Biochemist: One lysine on a strand of this Bacillales thioredoxin is surrounded by acidic and aromatic side chains from both halves of an antibody Fv.

The target sequence is: MKELQENELESIKDDVYLLYLYTPFCGTCQLAAKMLSVAEEMLPGVAFYKNNVNYSPVFAKAFQIESVPCFLLFKDGKLVEKGYAFRSVSYLYELIKQKTSETSSM

The starting Fv is: VH: QVQLVQSGAEVKKPGASVKVSCKASGYTFTRSQMNWMRQAPGQGLEWMGWILVVLRRRKYADKFQGRVTFTLDTSISTAYMELSRLRSDDTAVYYCAREIYMEEFYLDYWGQGTLVTVSS VL: DVVMTQSPLSLPVTLGQPASISCRSSQSVDPSDPTNFLHWYLQKPGQSPQLLIYKVSNRFSGVPDRFSGSGSGTDFTLKISRVEAEDVGVYYCMQDRNGRNTFGQGTKLEIK

Modelled complex:
Amino acid sequence: MKELQENELESIKDDVYLLYLYTPFCGTCQLAAKMLSVAEEMLPGVAFYKNNVNYSPVFAKAFQIESVPCFLLFKDGKLVEKGYAFRSVSYLYELIKQKTSETSSM
Amino acid sequence: QVQLVQSGAEVKKPGASVKVSCKASGYTFTRSQMNWMRQAPGQGLEWMGWILVVLRRRKYADKFQGRVTFTLDTSISTAYMELSRLRSDDTAVYYCAREIYMEEFYLDYWGQGTLVTVSS
Amino acid sequence: DVVMTQSPLSLPVTLGQPASISCRSSQSVDPSDPTNFLHWYLQKPGQSPQLLIYKVSNRFSGVPDRFSGSGSGTDFTLKISRVEAEDVGVYYCMQDRNGRNTFGQGTKLEIK
Repeated sequence: MKELQENELESIKDDVYLLYLYTPFCGTCQLAAKMLSVAEEMLPGVAFYKNNVNYSPVFAKAFQIESVPCFLLFKDGKLVEKGYAFRSVSYLYELIKQKTSETSSM
Repeated sequence: QVQLVQSGAEVKKPGASVKVSCKASGYTFTRSQMNWMRQAPGQGLEWMGWILVVLRRRKYADKFQGRVTFTLDTSISTAYMELSRLRSDDTAVYYCAREIYMEEFYLDYWGQGTLVTVSS
Repeated sequence: DVVMTQSPLSLPVTLGQPASISCRSSQSVDPSDPTNFLHWYLQKPGQSPQLLIYKVSNRFSGVPDRFSGSGSGTDFTLKISRVEAEDVGVYYCMQDRNGRNTFGQGTKLEIK
């Protein structure tokens, strides 16, 4: 996953992307990052980014980030999922696929 | 209480540009998208695009791509719409409207409108 | 491009009578797509538009229960069970599809 600073979050051009929010020394963030790295390889149509939320206070307030690890999933400029539960790679894969797929697309 | 207050009416010549402001109050400006619409005299509503405030991500309707620019000044909770190379058929009332994201995605509060008249 | 077609374009109604406005989309509204929605707005004379119904059938806060929305796929209906004088104005359906908004042409409701 590519690291983005708060000012780089404005430069995201992808129509479909996941933003992973973490802090250094977060006990569960390392496992969450590993699960998302595997999901990233399974979902080539979804761009994955990460951000250290300690340096993104305006962003954290705007999206009401209550804890880390957290992920935000965007499709077409809409926040379609905010999650704190990572559970498993299979869970993340199915959730991301469901929330970003177009049922009528070919 | 949520309010969107737009700048005053403008008269422009063909080929000029116009910049309309939309000042927001009564909510967290960065938690929304700002949409822009216009309405020509006696006509229906036409969507021009939106800007996602916190990410400054923009989407423009195809008709306006290349002529319209959305900008922000978050220090004064203000959105701007600039339309360039004005033509007489750009005469319209221009509206800003707030879209709350996180499930709902509707235009709940609208500015009062800004009349832009393009004439020789 | 999405095309939203409203019918009728002009709707004279007697006070206290029901009214019905139709909206047809050239592109189906898919309720399983989290970026695909159908909404209704009212623009009263001399005012900015205001939200009435979101996501087909949900009344916005403060909207009287005489307003109801229904429909699926490409065909949608706004109903007013008993028209009041304050209901005068132009009604618009709007489809939000993949982050792009398209309005219908509007239906002008007036009291005869």

Structural biologist: That is Lys78. Every structure and outcome here comes from prediction, and nothing is measured. Numbering runs sequentially along each chain, without an antibody scheme. I call antibody residues heavy or light; the others belong to the target.

Biochemist: What does light N98K do in CDR-L3?

Structural biologist: It brings a large predicted loss. The asparagine only grazes Lys75, Asp76 and Glu102, yet the mutant cannot be placed reliably. Such faint contacts don't explain the result.

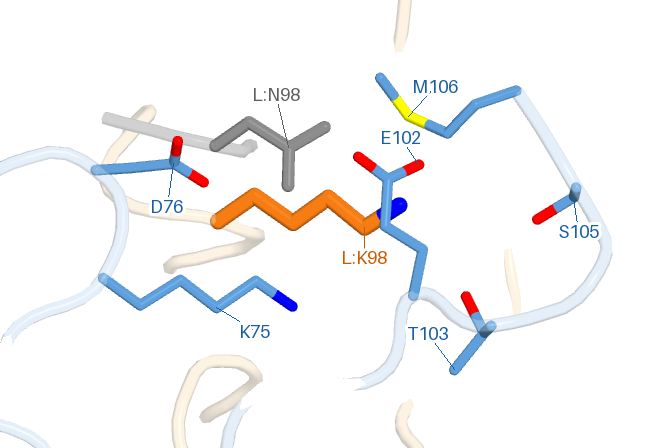
Light N98K near Lys75, Asp76 and Glu102, with the old side chain gray, the new one orange and target residues blue. Throughout, dashed lines are the polar contacts of just the one model drawn; the text counts only contacts that most of the models share.

Biochemist: And light D33Y, in CDR-L1?

Structural biologist: Predicted affinity is much lower. The aspartate forms a salt bridge with Lys75. Tyrosine is bulky and uncharged, so losing that pairing is a plausible cause, though the mutant's pose is uncertain.

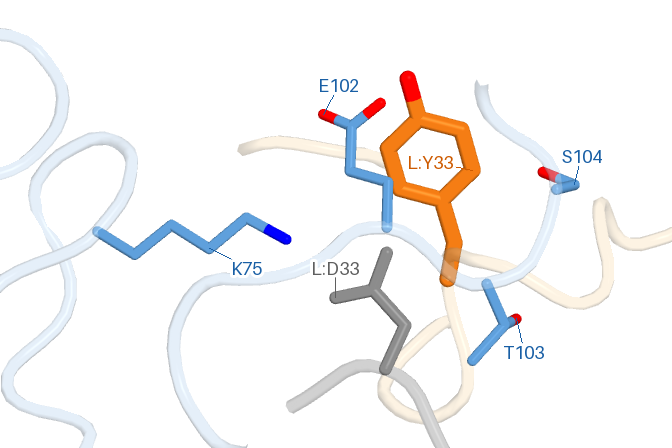
Light D33Y laid onto the baseline pose, near Lys75 and Glu102.

Biochemist: How does heavy R31H fare in CDR-H1?

Structural biologist: It is far inferior by the score. Arginine lies against Ala62 and Gln64 and hydrogen-bonds to the latter. Histidine may lack the reach, but there is no dependable pose to check.

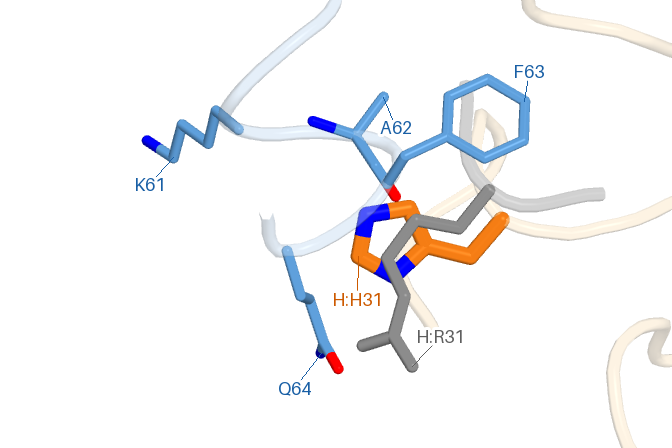
Heavy R31H beside Ala62 and Gln64.

Biochemist: What about heavy V54M, in CDR-H2?

Structural biologist: A large predicted loss follows. Valine sits on a helical patch made of Phe59, Ala62 and Phe63. Methionine is also hydrophobic, so I suspect its length or shape, although its placement is unresolved.

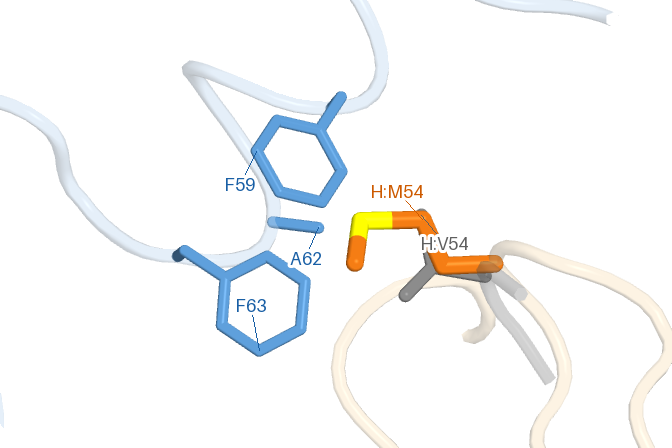
Heavy V54M laid onto the baseline pose, with Phe59, Ala62 and Phe63.

Biochemist: And heavy F105M, in CDR-H3?

Structural biologist: Predicted affinity is lower. Phenylalanine rests against Lys78, while the mutant has no trustworthy pose. A flat ring may support the lysine's hydrocarbon stem better than a flexible chain does.

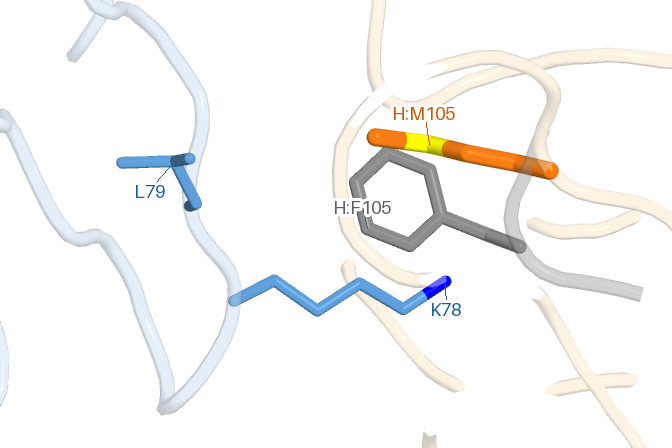
Heavy F105M beside Lys78 and Leu79.

Biochemist: In the same loop, what does heavy E99M do?

Structural biologist: It gives a large predicted gain and becomes the baseline. Glutamate's salt bridge to Lys78 gives way to methionine packing against that lysine. Heavy Gln33 also gains a hydrogen bond to the Gly77 backbone, and heavy Leu52 meets Phe74. Light Asp96 already pairs with Lys78, so another acid may cost more to strip of water than it repays.

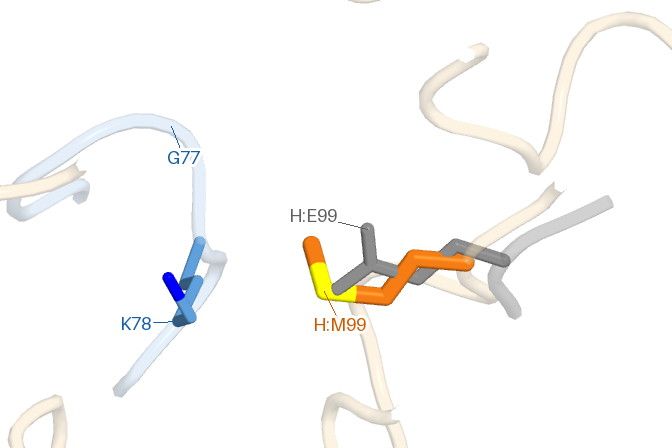
Heavy E99M beside Gly77 and Lys78.

Biochemist: On that baseline, how does light D33N compare?

Structural biologist: By the score, it is far inferior. Asparagine keeps aspartate's size but cannot form its salt bridge to Lys75, and no reliable pose emerges. Taken with the tyrosine swap, this suggests that the charge itself matters.

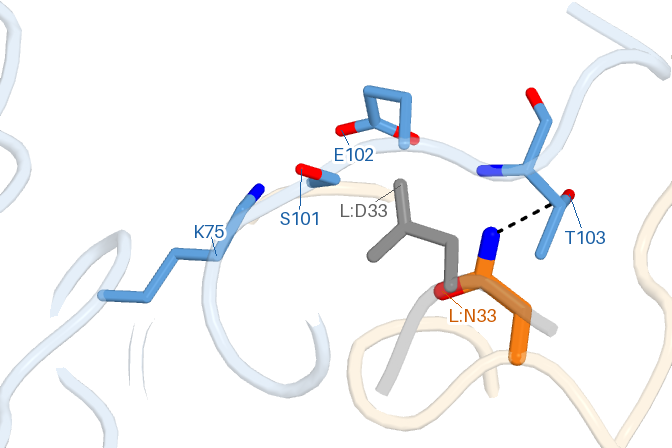
Light D33N near Lys75 and Glu102.

Biochemist: What happens with light N98K in this background?

Structural biologist: Now predicted affinity is higher, and the swap joins the baseline. Both side chains merely brush Asp76. Elsewhere, heavy Met102 gains contact with Phe63, while heavy Arg31 loses its hydrogen bond to Gln64. The local contacts don't explain the reversal; the outcome apparently depends on having heavy Met99.

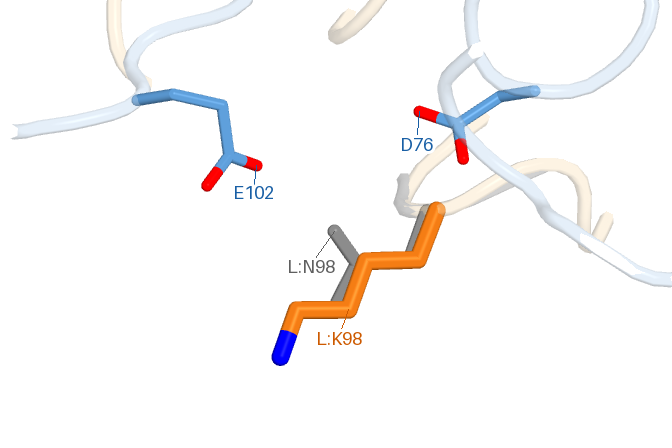
Light N98K near Asp76 and Glu102.

Biochemist: How about heavy R57F, in CDR-H2?

Structural biologist: The predicted loss is large. Arginine hydrogen-bonds to the backbone of Ile12, Lys13 and Asp14 and forms a salt bridge with Asp15. Phenylalanine only leans on Ile12 and Lys13. Heavy Tyr101 gains packing against Leu79, but heavy Met102 leaves Phe63. A greasy ring probably suits this polar stretch poorly.

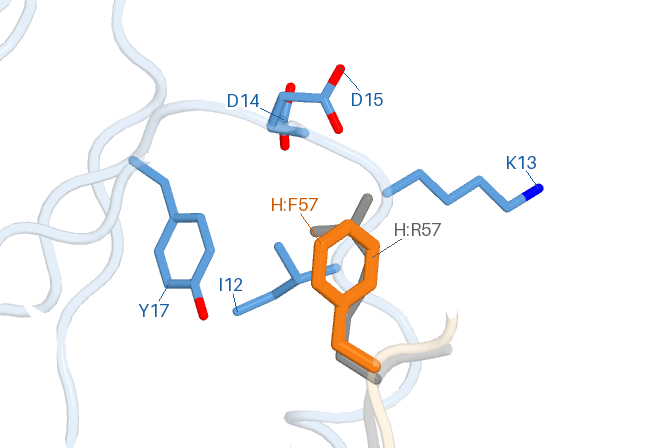
Heavy R57F beside Ile12, Lys13, Asp14 and Asp15.

Biochemist: What comes of heavy R57S/Y101F/F105Y?

Structural biologist: That mutant is superior by the score, and all three swaps carry forward. Heavy Ser57 makes no lasting contact, so the arginine's network is dispensable here, and the trouble with heavy R57F may be the ring itself. Heavy Phe101 stays against Phe63 but lacks the tyrosine's backbone hydrogen bond with Leu79. Heavy Tyr105 keeps a ring on Lys78 and adds a hydrogen bond to the Leu79 backbone.

Heavy Val54 also reaches Val58, while heavy Trp50 leaves Asp76 and heavy Leu52 leaves Phe74. No single swap can take the credit.

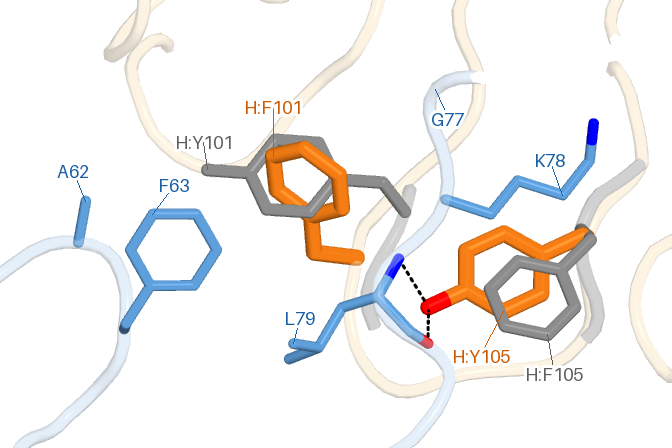
Heavy Y101F/F105Y with Phe63, Lys78 and Leu79.

Biochemist: Back in CDR-L1, what does light T35E do?

Structural biologist: It leaves predicted affinity much lower. Threonine hydrogen-bonds to Lys75 and Asp76 and nestles against Lys75 and Lys78. Glutamate holds no steady contact, light Asp33 loses its salt bridge, and light Pro34 comes off Val80. Extra length or repulsion from Asp76 may dislodge the loop.

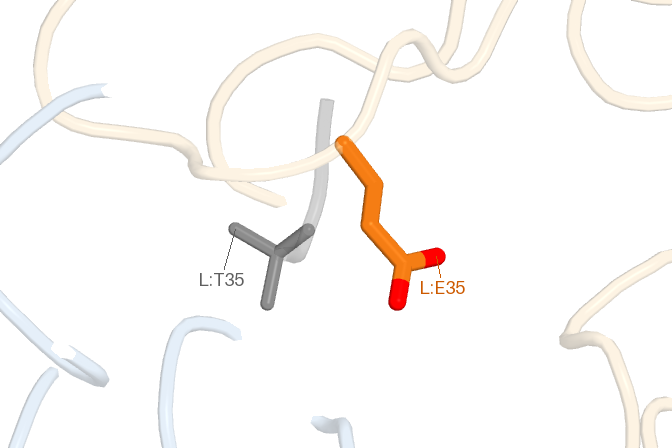
Light T35E with the baseline binder laid onto the new pose, and no target residue close enough to draw.

Biochemist: And heavy F101Y/D108E together with light P34D?

Structural biologist: Together they are far inferior by the score. Heavy Tyr101 keeps Phe63, adds Leu79 and hydrogen-bonds to the Ala62 backbone. Neither acid at heavy 108 engages the target steadily. Light Asp34 trades proline's packing on Val80 and Lys99 for a salt bridge to Lys99. Although other contacts appear, heavy Met99 and light Phe37 both lose Lys78, and heavy Met102 loses Phe63. New polar bonds seem not to repay the lost packing, but I can't blame one swap.

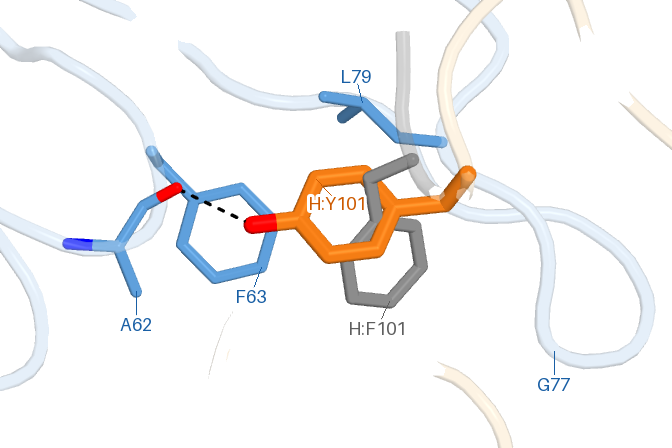
Heavy F101Y with Ala62, Phe63 and Leu79.

Biochemist: What about heavy L55Q with light P34E/D96R?

Structural biologist: They bring a large predicted loss. In the baseline, heavy Leu55 fits against Leu9, Phe59 and Phe74, light Pro34 touches Val80 and Lys99, and light Asp96 pairs with Lys78. The mutant has no credible pose. Polar groups on hydrophobic surfaces, or a positive charge facing the lysine, could each contribute.

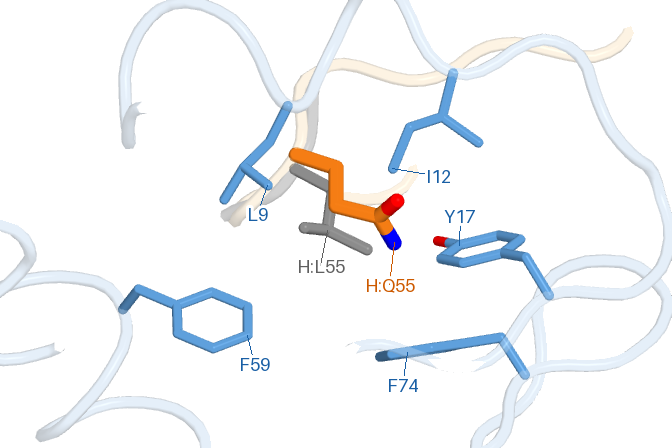
Heavy L55Q laid onto the baseline pose, with Leu9, Phe59 and Phe74.

Biochemist: How does light T35W compare?

Structural biologist: Its predicted affinity is far lower. Tryptophan touches Lys75 and Val80 and hydrogen-bonds to the Lys99 backbone, but gives up threonine's bonds to Lys75 and Asp76 and its contact with Lys78. Light Pro34, heavy Val54 and heavy Met102 also lose some packing. As with glutamate, the position seems to need something smaller.

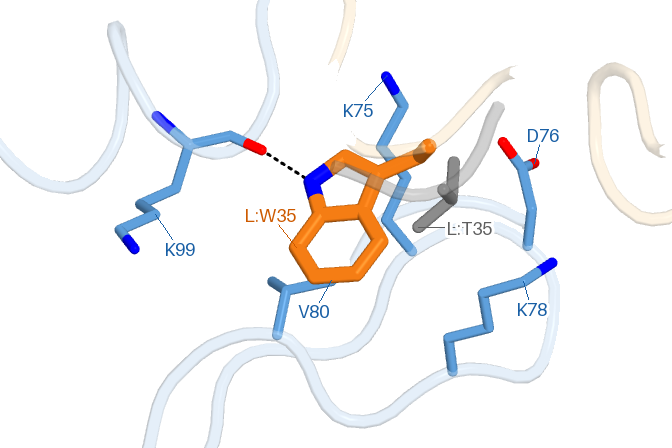
Light T35W among Lys75, Asp76, Lys78, Val80 and Lys99.

Biochemist: And heavy R31Y?

Structural biologist: This mutant is inferior by the score. Arginine and tyrosine both lie against Ala62, so the contacts leave the difference unexplained.

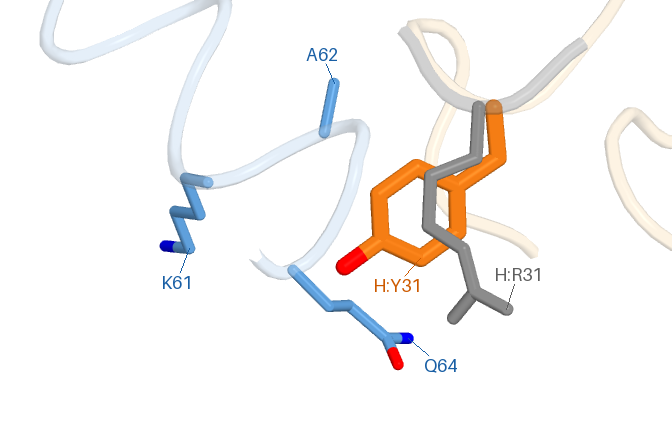
Heavy R31Y near Lys61, Ala62 and Gln64.

Biochemist: What does heavy R31Y/L55F/M102F give?

Structural biologist: A large predicted loss. Heavy Tyr31 keeps Ala62 and hydrogen-bonds to Gln64. Heavy Phe55 retains leucine's partners and adds Tyr17, Phe63 and a backbone hydrogen bond with Glu10. However, heavy Phe102 keeps only Leu79, where methionine also touches Phe63 and Gln64, and heavy Val54 loses Val58. The rings may crowd the interface. Heavy R31Y is unfavorable alone, and the other swaps cannot be separated.

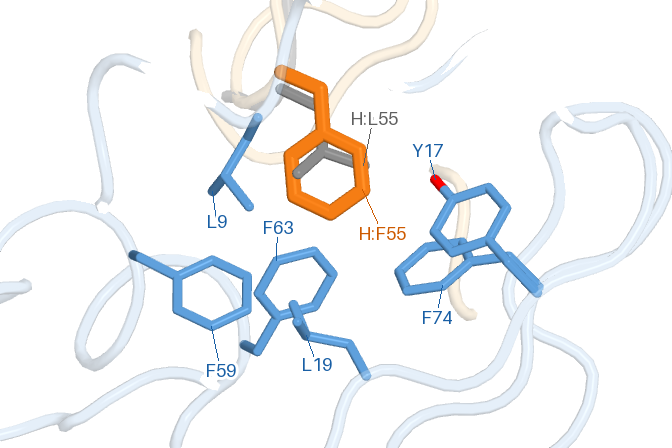
Heavy L55F among Leu9, Tyr17, Phe59, Phe63 and Phe74.

Biochemist: Which design ranks highest overall?

Structural biologist: The one carrying heavy R57S/E99M/Y101F/F105Y and light N98K. It is far superior to the start by the score, and its interface is confidently predicted.

Its sequence is: VH: QVQLVQSGAEVKKPGASVKVSCKASGYTFTRSQMNWMRQAPGQGLEWMGWILVVLRSRKYADKFQGRVTFTLDTSISTAYMELSRLRSDDTAVYYCARMIFMEEYYLDYWGQGTLVTVSS VL: DVVMTQSPLSLPVTLGQPASISCRSSQSVDPSDPTNFLHWYLQKPGQSPQLLIYKVSNRFSGVPDRFSGSGSGTDFTLKISRVEAEDVGVYYCMQDRKGRNTFGQGTKLEIK

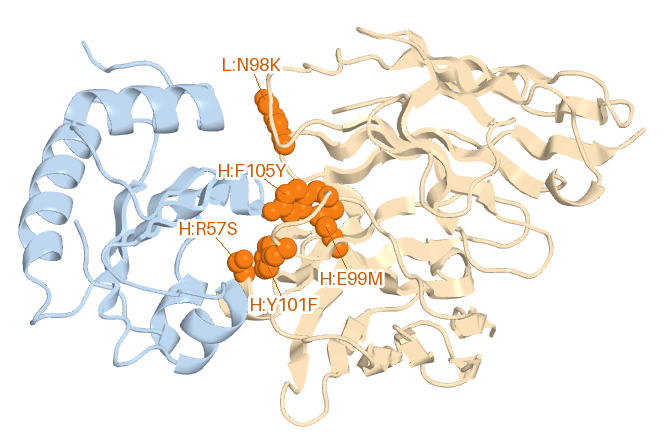
The whole final complex, with the target pale blue, the binder pale orange and side chains that differ from the start as orange spheres.

Biochemist: So what does this target want from a binder?

Structural biologist: The predictions favor enclosing Lys78 with hydrophobic and aromatic side chains, from heavy Met99, heavy Tyr105 and light Phe37, while light Asp96 meets its charge. Near Lys75 they favor an acid at light 33 and a small hydrogen-bonding threonine at light 35, with light Pro34 against Val80.

On the hydrophobic surface around Phe59 and Phe63, they favor aliphatic heavy Val54 and heavy Leu55, a ring at heavy 101 and flexible heavy Met102, though only position 54 is varied alone. Arginine is preferred at heavy 31, and serine is tolerated at heavy 57.

They argue against neutralizing light Asp33, enlarging light Thr35 or heavy Val54, keeping glutamate at heavy 99, or putting phenylalanine at heavy 57. Added contacts bring no predicted gain in the mutants that loosen the packing around both Lys78 and Phe63.